Designing a nanobody against a bacterial YlxP-like protein

The target is a YlxP-like protein from bacteria: MIVSAEIDGMIHGAQSLKEKRAVLRRVQSRIQNEFNVSVSEIDHQNLWQRTKIGVVTISYDYKKAEQTIQKVLHFIDSFPGFERMDTFLERL

The starting nanobody, numbered sequentially along its chain, is: QVQLQESGGGLVQPGGSLRLSCAASGSTDGILQMGWYRQVPGKERELVATIDIDGFTYFADSARGRFTISRGNAKNTVYLQMNNLKPEDTAVYYCWSQDYEDLDTGTWGQGTQVTVSS

The two are predicted to dock like this:
């Protein structure tokens, strides 16, 4: 059972593409180390502040997969320098 | 390259309004987004608002609900409408743009002073 999330975010402290990418690298690395998920920037790669992150996980049922995604979202909400905006979850 | 011309700054009383304008000229076809930063002397520049080519807008917490950003007819001019101005909004406001040919450095205007004082 597969659940995905598309997460719109802002890295409002970034004043260069390099600074944005450094924040994203930290966010992605922490997520990959702490959760059983695949994560990638799926849009806005060239904008200093704006990003869209895709996260996907697999589990034996949809409720467990959704719980993992919710833990990832909660972690992102606690990450300094990253503001989560619209988030879209989908059962695949 | 892209050149930015700002206007609309000035002195205003608390609770007042100003409208800043930024006109982009030159090689404007590749502009991805435009926006406004501000800087108080001795502090780092801070983001105020952005608008991208698709019309997506973002506002910093200090601006949200009081400021609006829009584009003009040719989409090479952006406006920052600042309402209910407070003394802490006093700063130099810089127009800024990012384009495909200069993703990392962007282009900055010369700045326009906004002063909110009784």
């Amino acid at each position: 059972m597969i659940v995905s999330a598309e997460i719109d975010g802002m890295i409002h402290g970034a004043q260069s593409l390099k600074e944005k990418r450094a924040v994203l690298r930290r966010v992605q690395s922490r997520i990959q180390n702490e959760f059983n998920v695949s994560v990638s920037e799926i849009d806005h790669q060239n904008l200093w502040q704006r990003t869209k992150i895709g996260v996907v996980t697999i589990s034996y049922d949809y409720k467990k997969a959704e719980q993992t995604i919710q833990k990832v979202l909660h972690f992102i909400d606690s990450f300094p320098g990253f503001e989560r905006m619209d988030t879209f979850l989908e059962r695949l | 390259q892209v050149q930015l011309q700002e206007s609309g700054g000035g002195l205003v009383q608390p609770g007042g309004s100003l409208r800043l304008s930024c006109a982009a000229s030159g090689s404007t076809d590749g502009i991805l987004q435009m926006g406004w930063y501000r800087q108080v002397p001795g502090k780092e520049r801070e983001l105020v608002a952005t608008i991208d080519i698709d019309g997506f807008t973002y506002f910093a917490d200090s601006a949200r609900g009081r400021f609006t950003i829009s584009r003009g007819n040719a989409k090479n001019t952006v406006y920052l409408q600042m309402n209910n101005l407070k003394p802490e909004d006093t700063a130099v406001y810089y127009c800024w743009s990012q384009d495909y040919e200069d993703l990392d450095t962007g282009t900055w205007g010369q700045g326009t002073q906004v002063t909110v004082s009784s």

Every structure here is computed, and every gain, loss or tie is a prediction rather than a measurement.

In CDR3, the binder's Leu103 rests against target Asn46 and hydrogen-bonds through its backbone to target Trp48. What does Leu103Trp do? The mutant is predicted to bind more weakly than the starting design. No reliable pose emerges, perhaps because the indole is too bulky to sit beside that backbone bond.

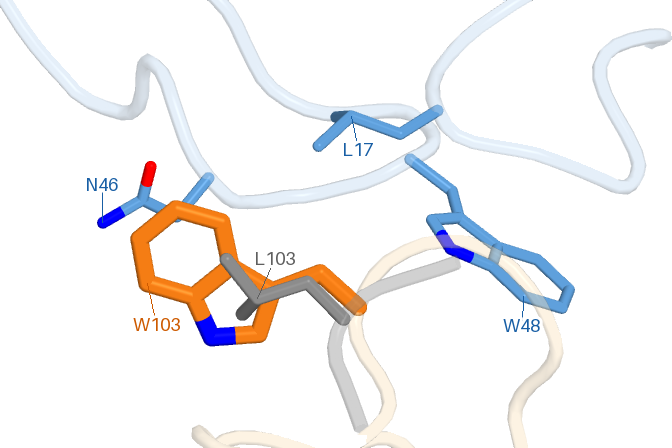
Leu103Trp beside target Leu17, Asn46 and Trp48, with the old side chain gray, the new one orange and target residues blue. Dashes in these pictures mark polar contacts in a single prediction; only those that persist from model to model count as bonds in the text.

The binder's Tyr58, in CDR2, lies against target Met10 and His12 and hydrogen-bonds to target Glu83. How does Tyr58Lys fare? The modelled interface deteriorates, and its geometry becomes uncertain. Lysine could in principle pair with the glutamate, but its charge may suit the greasy methionine poorly.

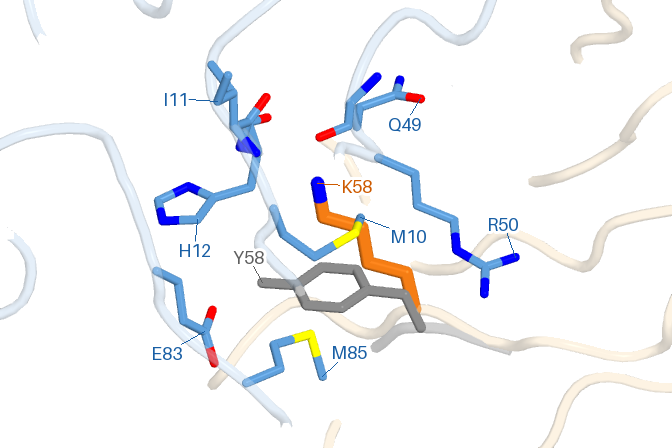
Tyr58Lys, laid onto the starting pose, near target Met10, His12 and Glu83.

What if Tyr58Arg replaces the same tyrosine while Gly106Asp changes a CDR3 glycine that just grazes target Trp48? Predicted binding is weaker, with no dependable pose. The two effects cannot be separated, although the lysine result suggests that positive charge at 58 contributes.

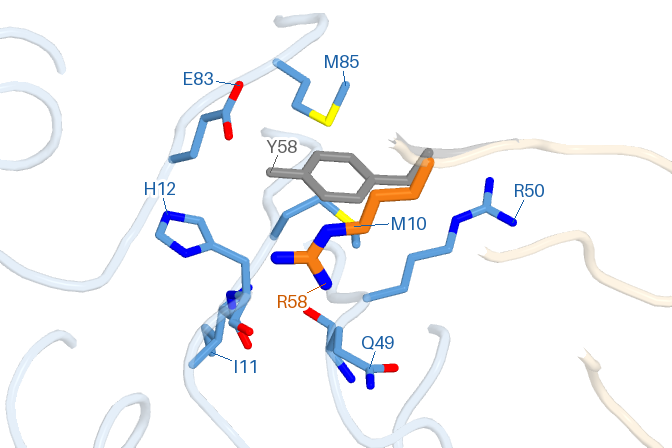
Tyr58Arg, laid onto the starting pose, near target Met10, His12 and Glu83.

Back at the binder's Leu103, beside target Asn46 and Trp48, what comes of Leu103Phe? This mutant is also predicted to bind more weakly, and cannot be placed with confidence. Both aromatics fall short of leucine, suggesting little room for a rigid ring.

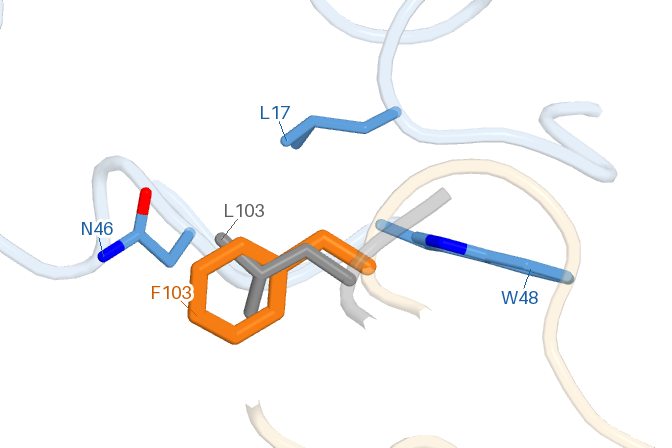
Leu103Phe beside target Leu17, Asn46 and Trp48.

The binder's Asp52, in CDR2, forms a salt bridge with target Arg50. What happens when Asp52Glu lengthens it by one carbon? The modelled interface improves, and this mutant becomes the incumbent, the best design so far. The salt bridge persists, and the extra reach may ease its geometry. The gain comes despite binder Asp61 now lying near the like-charged target Glu83.

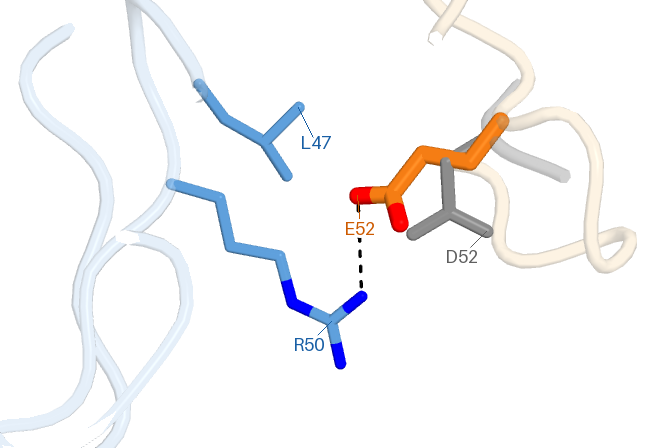
Asp52Glu with target Leu47 and Arg50.

How does Gly106Ala, which adds a methyl group where the binder skims target Trp48, compare with the incumbent? It is expected to bind more weakly, and its pose is unresolved. Space may be tight, or the loop may need glycine's backbone freedom.

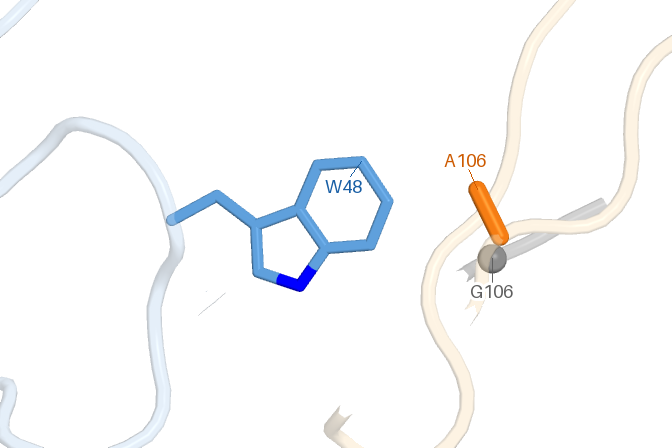
Gly106Ala near target Trp48.

What does Tyr58Leu make of the binder tyrosine's contacts with target Met10, His12 and Glu83? The mutant is predicted to bind more tightly and takes over as incumbent. Leucine gives up His12 and the Glu83 hydrogen bond but nestles among target Met10, Gln49, Arg50 and Met85, while binder Thr50 and Trp96 gain contact with target Gln49. A compact hydrocarbon probably suits these methionines and the neighboring arginine better than tyrosine or a positive charge does.

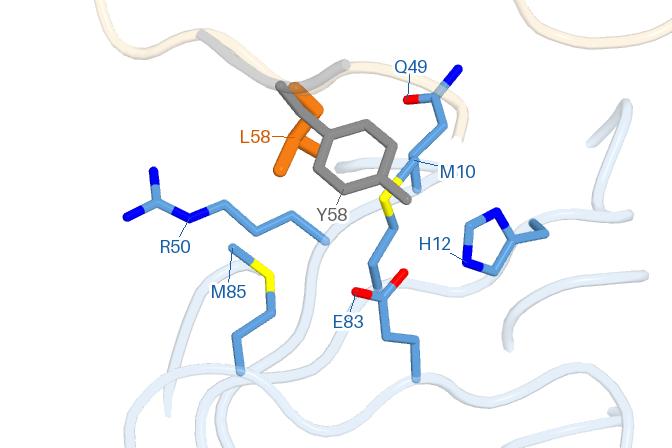
Tyr58Leu among target Met10, His12, Gln49, Arg50, Glu83 and Met85.

In CDR1, the binder's Gln33 leans on target Leu47 and hydrogen-bonds to target Gln49. What follows from Gln33Tyr? The modelled interface deteriorates sharply, leaving no trustworthy pose. A stiff ring may not fit where the slender glutamine does.

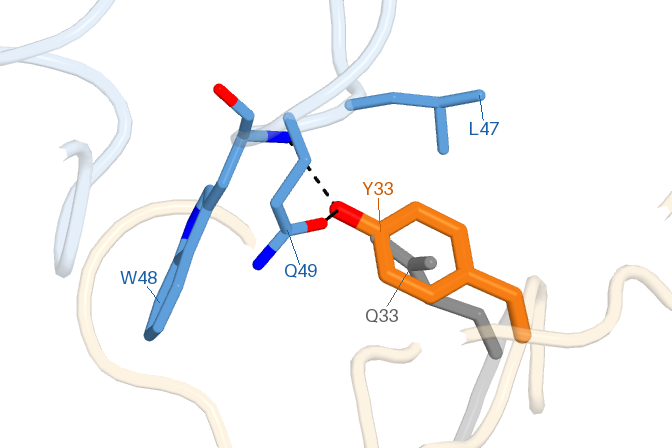
Gln33Tyr by target Leu47, Trp48 and Gln49.

The binder's Phe59, in CDR2, only brushes target Met10. How does the larger ring of Phe59Trp affect things? Predicted binding weakens. Tryptophan makes just glancing contact with target Met10 and His12, and binder Thr50 loses its packing with target Gln49, so the bulk may disturb its neighbors for little return.

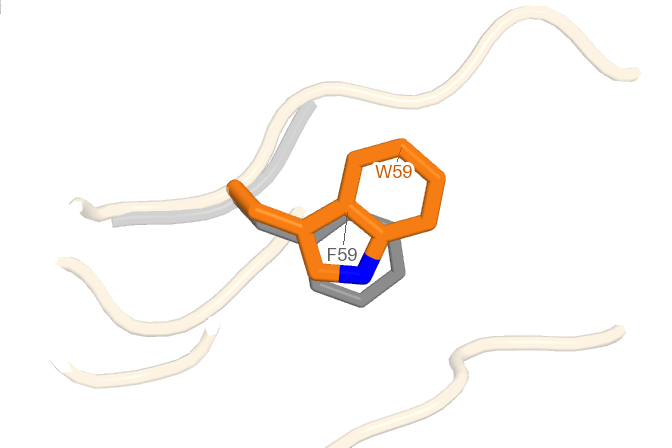
Phe59Trp, with no target residue close enough to be drawn.

Also in CDR2, the binder's Phe56 lies against target Arg50. What is the effect of Phe56Leu? The mutant is predicted to bind much more weakly. Leucine hardly reaches the arginine, and binder Thr50 again slips from target Gln49. An aromatic face can attract arginine's positive charge, an interaction that leucine cannot offer and that probably matters here.

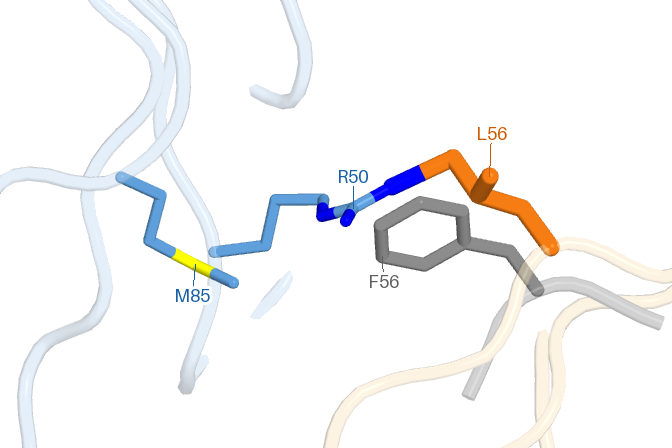
Phe56Leu near target Arg50 and Met85.

In the incumbent, CDR1's Leu32 only skims target Asn46 and Leu47, while CDR3's Trp96 presses against target Trp48 and Gln49. What do Leu32Ile and Trp96Ser do together? The modelled interface improves, making the double mutant the incumbent. Isoleucine settles against target Asn46 and Leu47, while serine scarcely meets Trp48. In the binder's framework, Tyr37 gains contact with target Trp48, and Arg45 adds packing and a hydrogen bond with target Gln15. Binder Gln33 loses its hydrogen bond to target Gln49, and binder Thr50 its packing there. Removing the indole may let the surfaces reseat, but neither mutation can be credited alone.

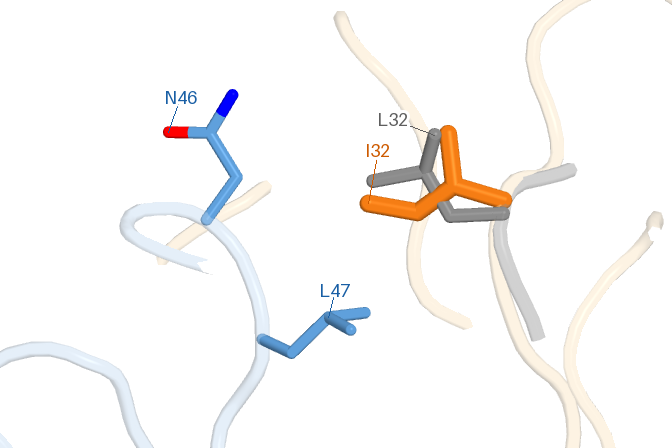
Leu32Ile beside target Asn46 and Leu47.

Two binder residues in CDR2 now make only faint contact, Thr50 with target Gln49 and Phe59 with target Met10 and His12. How do Thr50Ser and Phe59His fare as a pair? The mutant is expected to bind more weakly. Both new residues remain marginal, and binder Leu58 loses contact with target Arg50 and Met85. One or both of the originals may help position that leucine.

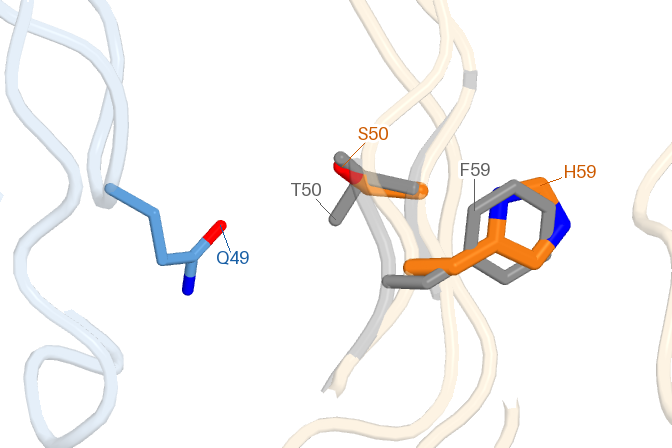
Thr50Ser and Phe59His, with target Gln49.

The binder's Glu52 now lies along target Leu47 and Arg50, keeping its salt bridge to the latter. What does Glu52Arg bring? Predicted binding becomes far weaker, and no convincing pose is found. The likely cause is that two positive charges meet where either acid supplied an attraction.

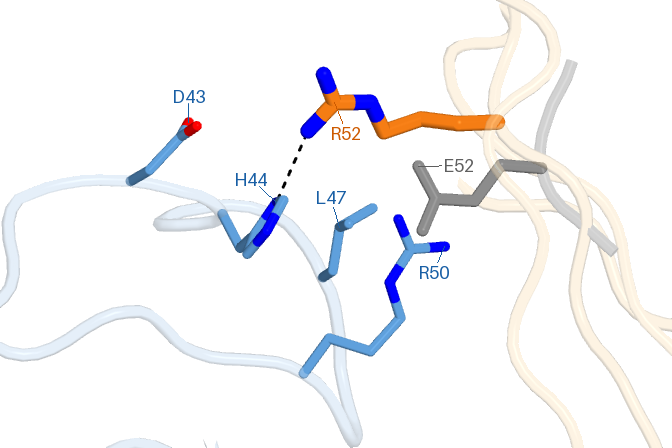
Glu52Arg near target Asp43, His44, Leu47 and Arg50.

The binder's Gly30, in CDR1, has no steady contact with the target. What does Gly30Ser change? The modelled interface is essentially unaffected, and the incumbent stays. Serine makes no lasting contact either, which probably explains the tie.

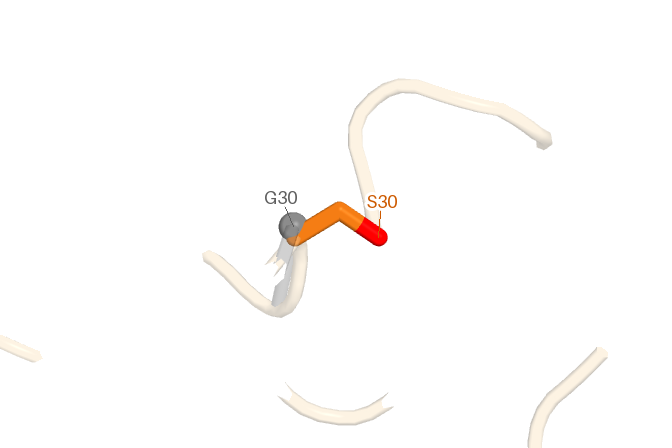
Gly30Ser, with no target residue close enough to be drawn.

In CDR3, the binder's Gln98 hydrogen-bonds to the backbone of target Asn46 and rests on target Trp48. How does Gln98Leu perform? It is predicted to bind far more weakly. Leucine keeps the tryptophan contact but cannot make the hydrogen bond. Binder Ile32 also loses target Asn46, and binder Asp104 loses its hydrogen bonds to the backbone of target Leu17, suggesting that the amide anchors a wider network.

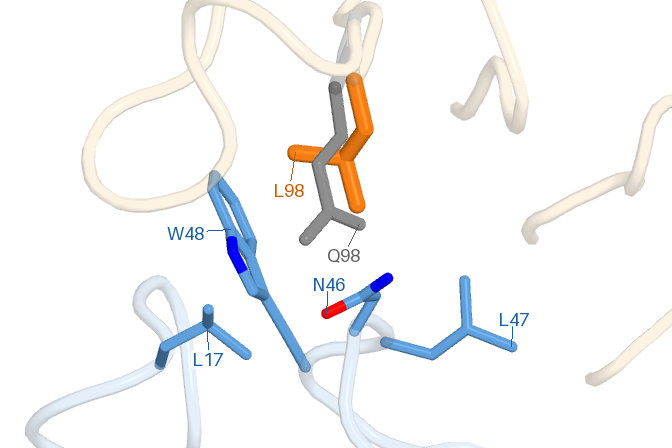
Gln98Leu near target Leu17, Asn46, Leu47 and Trp48.

The binder's Ile32 sits against target Asn46 and Leu47. What results from Ile32Asn, similar in size but polar? The modelled interface deteriorates greatly. Asparagine only grazes those residues. The binder also loses Glu52's packing with target Arg50, Asp104's backbone hydrogen bond to target Trp48, and framework Trp108's contact with target Gln15. A hydrophobic side chain here seems to steady much of the interface.

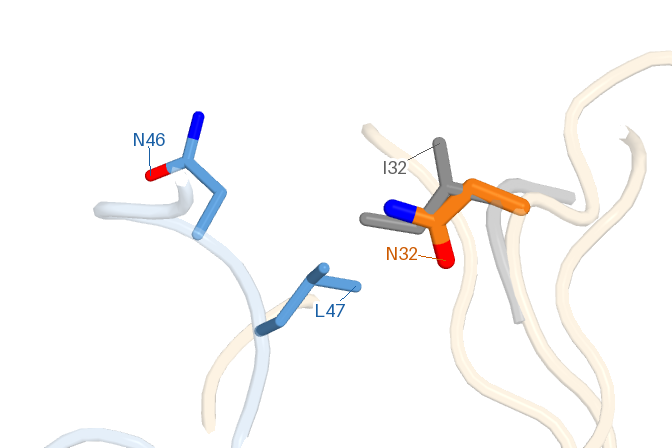
Ile32Asn beside target Asn46 and Leu47.

The best design carries Leu32Ile, Asp52Glu, Tyr58Leu and Trp96Ser. It has a confidently modelled interface and is predicted to bind much more tightly than the start: QVQLQESGGGLVQPGGSLRLSCAASGSTDGIIQMGWYRQVPGKERELVATIEIDGFTLFADSARGRFTISRGNAKNTVYLQMNNLKPEDTAVYYCSSQDYEDLDTGTWGQGTQVTVSS

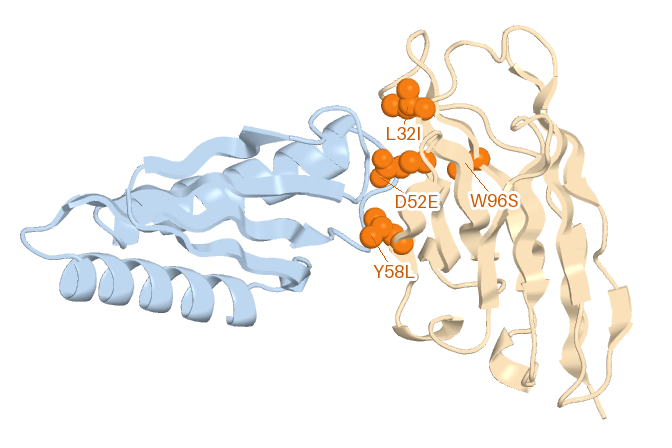
The final complex, with the target pale blue, the binder pale orange and the side chains that differ from the start as orange spheres.

The predictions favor a binder that grips the target's loop from Asn46 to Gln49 and the adjoining Arg50. That arginine is best met by an acid at binder position 52, preferably glutamate, and an aromatic ring at 56, with leucine at 58 against target Met10 and Met85. The loop favors a hydrophobic residue at binder position 32, glutamine at 33, a hydrogen-bonding glutamine at 98, leucine at 103 and glycine at 106. Serine at 96 is supported only together with isoleucine at 32.

Other binder contacts appear in the model but are untested by mutation: Tyr37, Arg45 and Trp108 surround target Gln15, Asp104 hydrogen-bonds to the backbone of target Leu17 and Lys18, and Arg64 pairs with target Glu83. On the binder, the predictions argue against positive charge at 52 or 58, aromatic rings at 33 or 103, extra bulk at 59 or 106, a polar residue at 32, and losing either the ring at 56 or the amide at 98.